# Nanobody swaps against a Tessaracoccus HTH luxR-type domain-containing protein

Target sequence: MGQRLARYPGLVVAPNPVAGGVDGALTRRQREVLQALAEGGTMADVARRLVVSTETVRSTAKAAYKRLGAGDRAGALAIARARGLI

Starting nanobody, numbered sequentially: QVQLVESGGGSVQAGGSLRLSCAASGSSSRFSFNGWYRQAPGKQRELVAAIDGRGNTYYADFVKGRFTISRDNAKNTVYLQMNSLKPEDTAVYYCKAAEVDSRTGRWEDEYWGQGTQVTVSS

The two are predicted to dock like this:
């Protein structure tokens, strides 16, 4: 995606939105999970890479989808790219 | 060959409303991503609103409930209803349509409109 133009909707976040500050932006763990999924891995692949259970990855991803207003993986990753988060 | 044509831009006074339309021509299916972006002079292009293939919507923070994105699949047209316009909304507005890879979210087929000017005077 070409430009990193905007901050998150309804939120103003620091340049490092995964640093754990107060915001409606993605948490650090949420961003890590989305980044790994964006590389094409399954939930299990991401779980191995991040050294967590697959269920933890699924729940983290669902929370990230909700924050992005997306209903599924494809939509969430597309929105995240459009917003410059990944 | 898909082409996106924006319309509905123009000049209005602050507090006014405009409805932008983005009509897709060609024989393509419904897109998995439709978005409106804007670019003001000297600024980077930024996402304003988006709608995915399932109808989920996203709005940038600065919209604050003033804009609504919608899609009419029968007409292959995406709309941006802009209410309570402010001078800082002045920009060229671009529509985007894309297919996205279901695993990575990367743009597989990506199309942009030519842009339509929106000018909001105080």

All structures and effects below come from a structural model, so they are plausible predictions that no measurement has verified.

## W107F

W107 sits in CDR3, and its contacts are unknown because the starting nanobody cannot be placed reliably on the target. With the swap, predicted affinity is much higher, and this candidate becomes the incumbent. F107 rests against the target's helical A78 and A82. Alanines leave a shallow hydrophobic surface, which a phenyl ring may fit better than the larger indole.

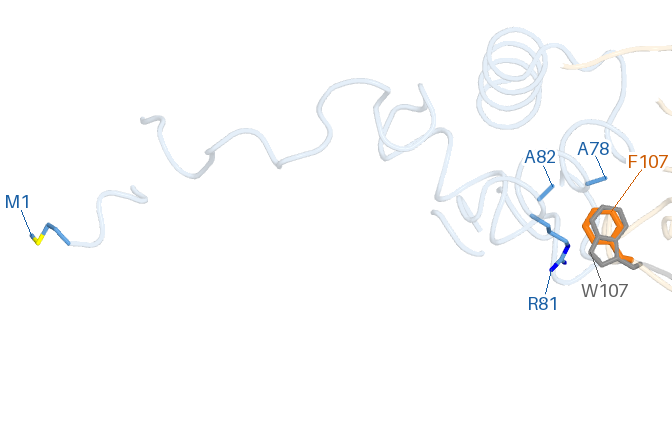
W107F near target M1, A78, R81 and A82, with the old side chain gray, the new one orange and target residues blue. These views use one predicted model apiece and draw its polar contacts as dashes; the text goes by what most predictions agree on, which may be fewer bonds.

## F33M+S102I+G105S

F33 in CDR1 grazes target A78, I79 and A82. In CDR3, S102 brushes target R73 and A74, and the G105 backbone hydrogen-bonds to target R81. Computed binding goes down sharply, leaving no dependable binding mode. Losing glycine's flexibility could disturb the loop, but any of the three swaps may be responsible.

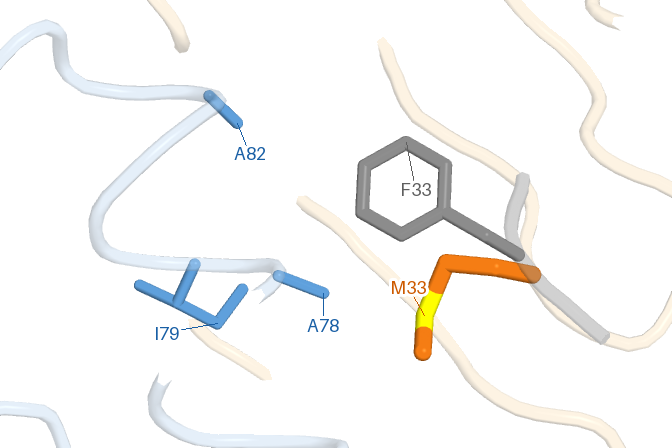
F33M beside target A78, I79 and A82.

## F33W+Y58K+F107W

F33 skims the target helix and F107 covers its A78 and A82, while Y58 in CDR2 leans on target I79 and hydrogen-bonds to R83. The candidate is predicted to bind far more weakly, with no clear placement. Restoring the unfavorable tryptophan at 107 is one suspect. Another is K58, which could put positive charge beside target R83.

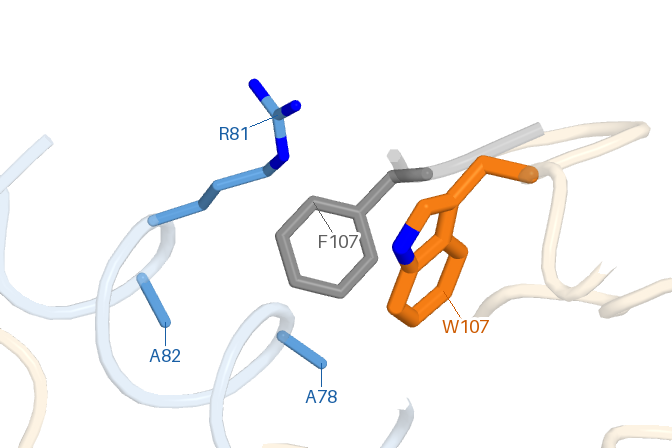
F107W beside target A78, R81 and A82.

## R54K+D101Y+G105L

R54 in CDR2 forms a salt bridge with target D72, D101 lightly touches target A74, and G105 bonds to target R81. Predicted affinity decreases steeply, and the complex becomes uncertain. Lysine preserves the charge at 54, so crowding from the two larger CDR3 residues seems the likelier cause.

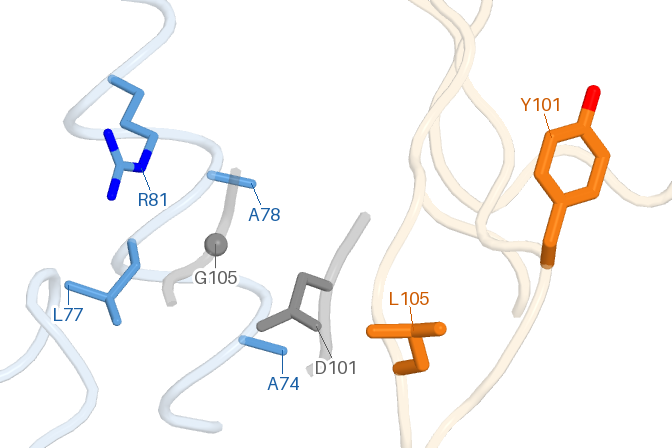
G105L+D101Y near target A74, L77, A78 and R81.

## F33M+R54Y+R106W

These swaps replace F33's light helix contact, R54's salt bridge, and R106 in CDR3, which lies against target R81 despite their shared charge. Computed binding goes down a long way, and no trustworthy arrangement emerges. Any relief from charge repulsion is apparently outweighed, perhaps by tryptophan's bulk or by the other two swaps.

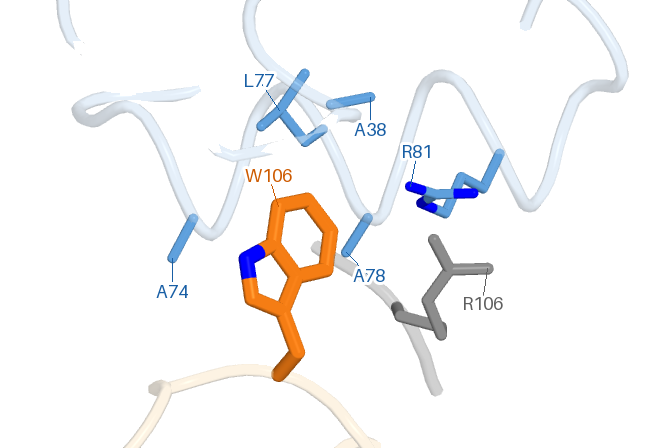
R106W near target A38, L77 and R81.

## D52L+R54N+V100I

D52 in CDR2 has no consistent partner, R54 pairs with target D72, and V100 in CDR3 contacts target A78. Predicted affinity increases, and all three swaps enter the incumbent.

The nanobody repositions, with L52 against target A70 and G75 and I100 reaching target A74 as well as A78. N54 only brushes target D72, so the salt bridge is dispensable here. Covering small target residues with hydrophobic side chains probably helps, though the swaps share the credit.

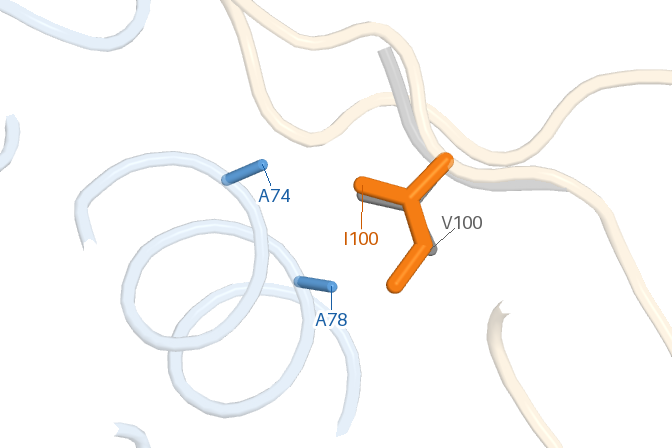
V100I beside target A74 and A78.

## I100Y+D101W+G105W

I100 covers target A74 and A78, D101 grazes A74, and G105 now skims target A74, L77, A78 and R81. Predicted affinity is far lower, and the model cannot settle on a placement. Three aromatics may be too much bulk where CDR3 runs close to the helix.

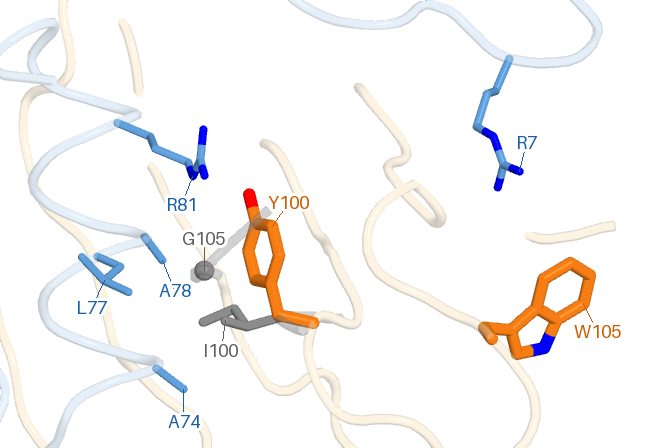
G105W+I100Y near target A74, L77, A78 and R81.

## D109N

D109 in CDR3 makes no lasting target contact. Computed binding is essentially unchanged, so the incumbent stays. The nanobody moves, but N109 finds no partner either, suggesting that this charge matters little.

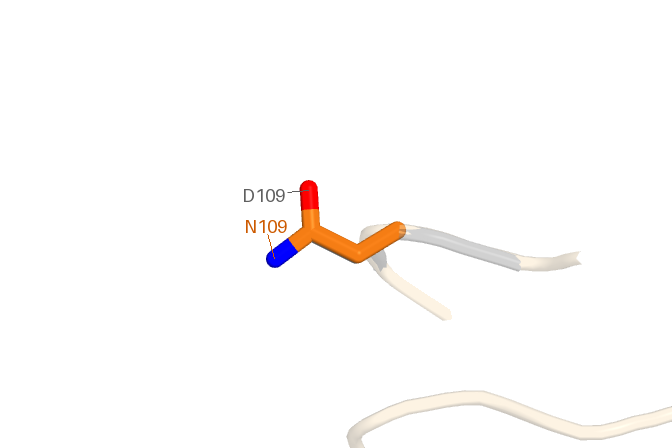
D109N, with no target residue close enough to draw.

## L52N

L52 sits against target A70 and G75. This candidate is predicted to bind much more weakly. In the altered orientation, N52 only brushes target G75, and a new hydrogen bond from N54 to target D72 does not compensate. Asparagine is close to leucine in size but polar, so this single swap points to hydrophobic contact as what position 52 supplies.

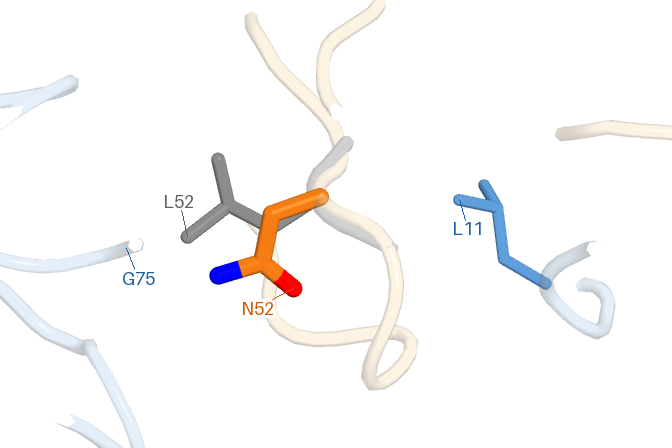
L52N near target L11 and G75.

## F107I

F107 lies across target A78 and A82. Predicted affinity decreases greatly. The nanobody shifts, and I107 keeps no stable contact. Hydrophobicity alone seems insufficient: isoleucine probably lacks the ring's reach and flat face, while tryptophan may be oversized.

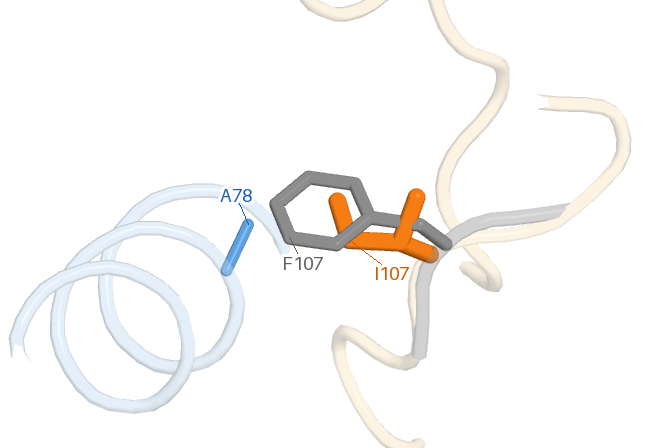
F107I beside target A78.

## L52F+I100R+R103G

L52 and I100 cover the target's A70/G75 and A74/A78 patches. R103 in CDR3 hydrogen-bonds through its backbone to target R73, close to that residue's positive charge. Computed binding goes down heavily, with no reliable complex. Arginine on an alanine patch is a plausible cause, as are an oversized ring at 52 and a looser loop at 103.

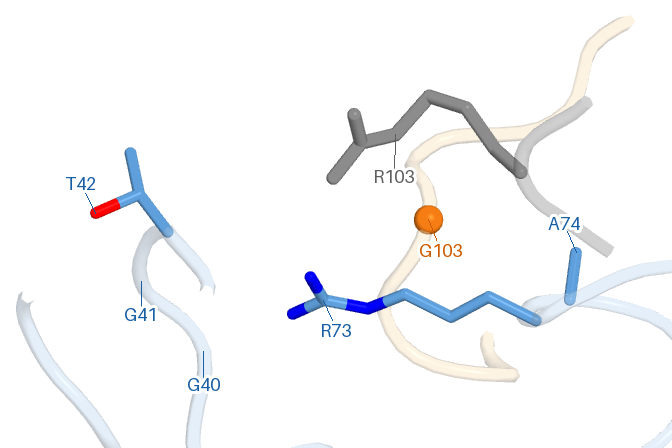
R103G near target G40, T42, R73 and A74.

## Y59L+E108L+D109N

Neither Y59 in CDR2 nor E108 and D109 in CDR3 touch the target consistently. The candidate is predicted to bind more tightly and becomes the incumbent.

The new residues make no stable contacts either, but the nanobody resettles, bringing its framework residues Y37 and L47 against target A82. The effect looks indirect, and local contacts do not explain it. D109N alone was neutral, which suggests a role for one or both leucine swaps.

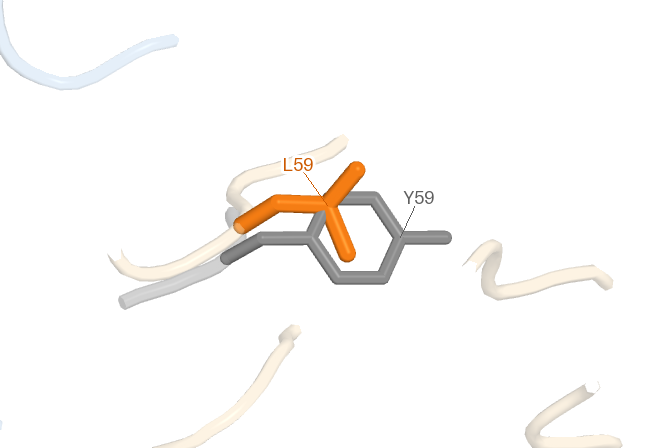
Y59L, with no target residue near enough to show.

## R103E+G105R+F107E

R103 now touches target G40 besides bonding to R73, G105 skims the helix, and F107 covers target A78 and A82. Predicted affinity is much lower, and the binding mode is unresolved. Glutamate at 103 might complement target R73, but replacing the ring at 107 with a charge, or crowding position 105, could easily overwhelm that.

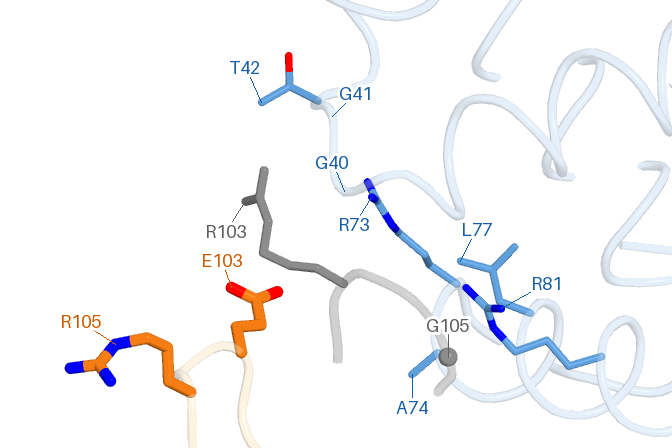
R103E+G105R near target G40, R73, L77 and R81.

## N56K+Y58F+R106K

N56 in CDR2 contacts target A70, Y58 rests on target I79 and R83 with a hydrogen bond to the latter, and R106 adjoins target R81. Predicted affinity stays about level, and the incumbent is kept.

K56 touches target A70 and G71, F58 retains both partners without the hydrogen bond, and K106 still meets target R81. The nanobody's Y37 loses target A82. Unless gains and losses cancel, the ring at 58 matters more than its hydroxyl.

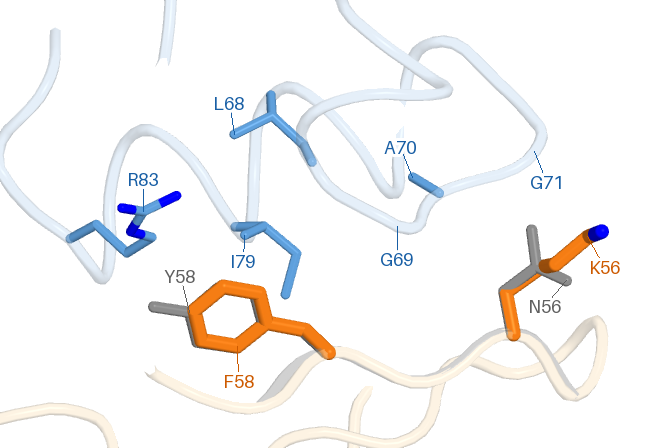
Y58F+N56K near target A70, G71, I79 and R83.

## Y58K+R103Q+F107W

Y58 contacts target I79 and R83, R103 meets target G40 and R73, and F107 covers target A78 and A82. Computed binding goes down markedly, without a credible placement. Y58K and F107W also appeared together in an earlier steep loss, so this says little about glutamine at 103.

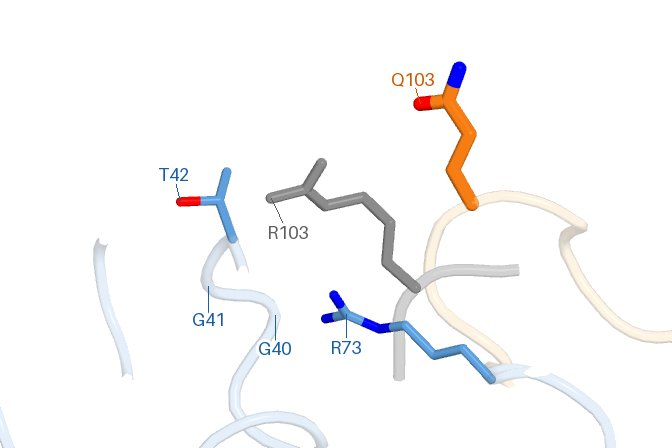
R103Q near target G40, T42 and R73.

## N56P+I100F+G105K

N56 touches target A70, I100 covers target A74 and A78, and G105 lightly meets the helix. Predicted affinity decreases substantially.

In a shifted complex, F100 adds target L77, and K105 contacts target A38 and L77 while its backbone bonds to R81. The nanobody's F33, L47 and F107 gain contacts too. However, P56 only grazes target G69, L52 loses target A70, and R103 loses its bond to target R73. The larger residues may pry the loops from better positions, despite the new contacts.

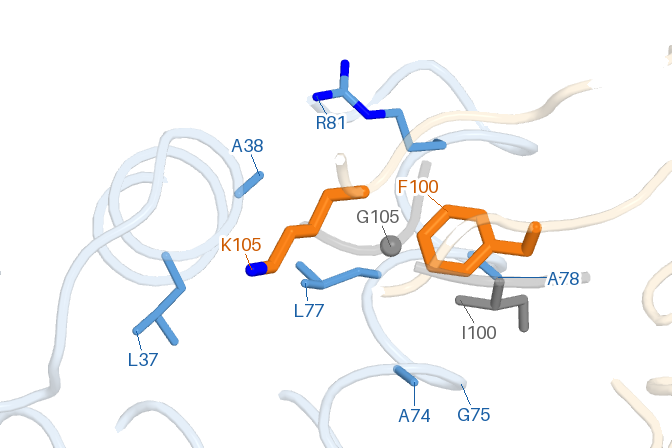
G105K+I100F near target A38, A74, L77, A78 and R81.

## The final design

The best design carries D52L+R54N+Y59L+V100I+W107F+E108L+D109N. Its predicted affinity is far higher than the start's, and its interface is modelled with confidence.

Final sequence: QVQLVESGGGSVQAGGSLRLSCAASGSSSRFSFNGWYRQAPGKQRELVAAILGNGNTYLADFVKGRFTISRDNAKNTVYLQMNSLKPEDTAVYYCKAAEIDSRTGRFLNEYWGQGTQVTVSS

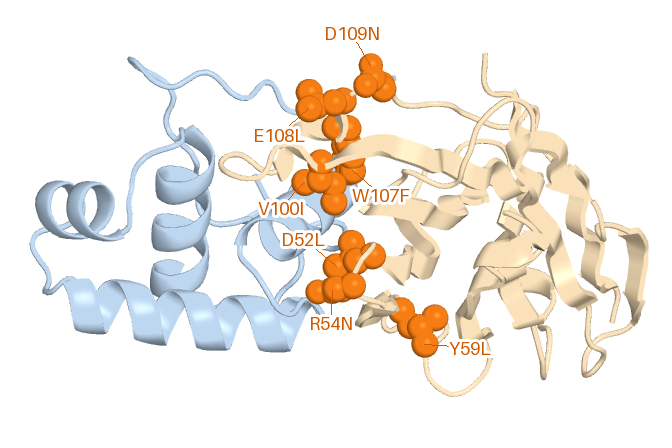
The final complex, target pale blue and nanobody pale orange, with side chains that differ from the start as orange spheres.

## What this target wants

The predictions favor moderately sized hydrophobic side chains over the target's alanine-rich helix and neighboring loop. The best evidence supports phenylalanine at 107, on target A78 and A82, and leucine at 52, on target A70 and G75. Isoleucine at 100 covers target A74 and A78, while framework Y37 and L47 surround target A82. An aromatic ring at 58, tyrosine or apparently phenylalanine, suits target I79 and R83.

CDR3 also makes backbone hydrogen bonds, from R103 to target R73 and from T104 to target R81. Positions 56 and 106 appear to tolerate lysine.

The predictions disfavor polar residues at 52 and either tryptophan or isoleucine at 107. Every candidate that replaced G105, or put an aromatic or charged residue at 100, also fared much worse, although those swaps always came with others. Keeping 105 small and charges off the alanine patches is the safer reading.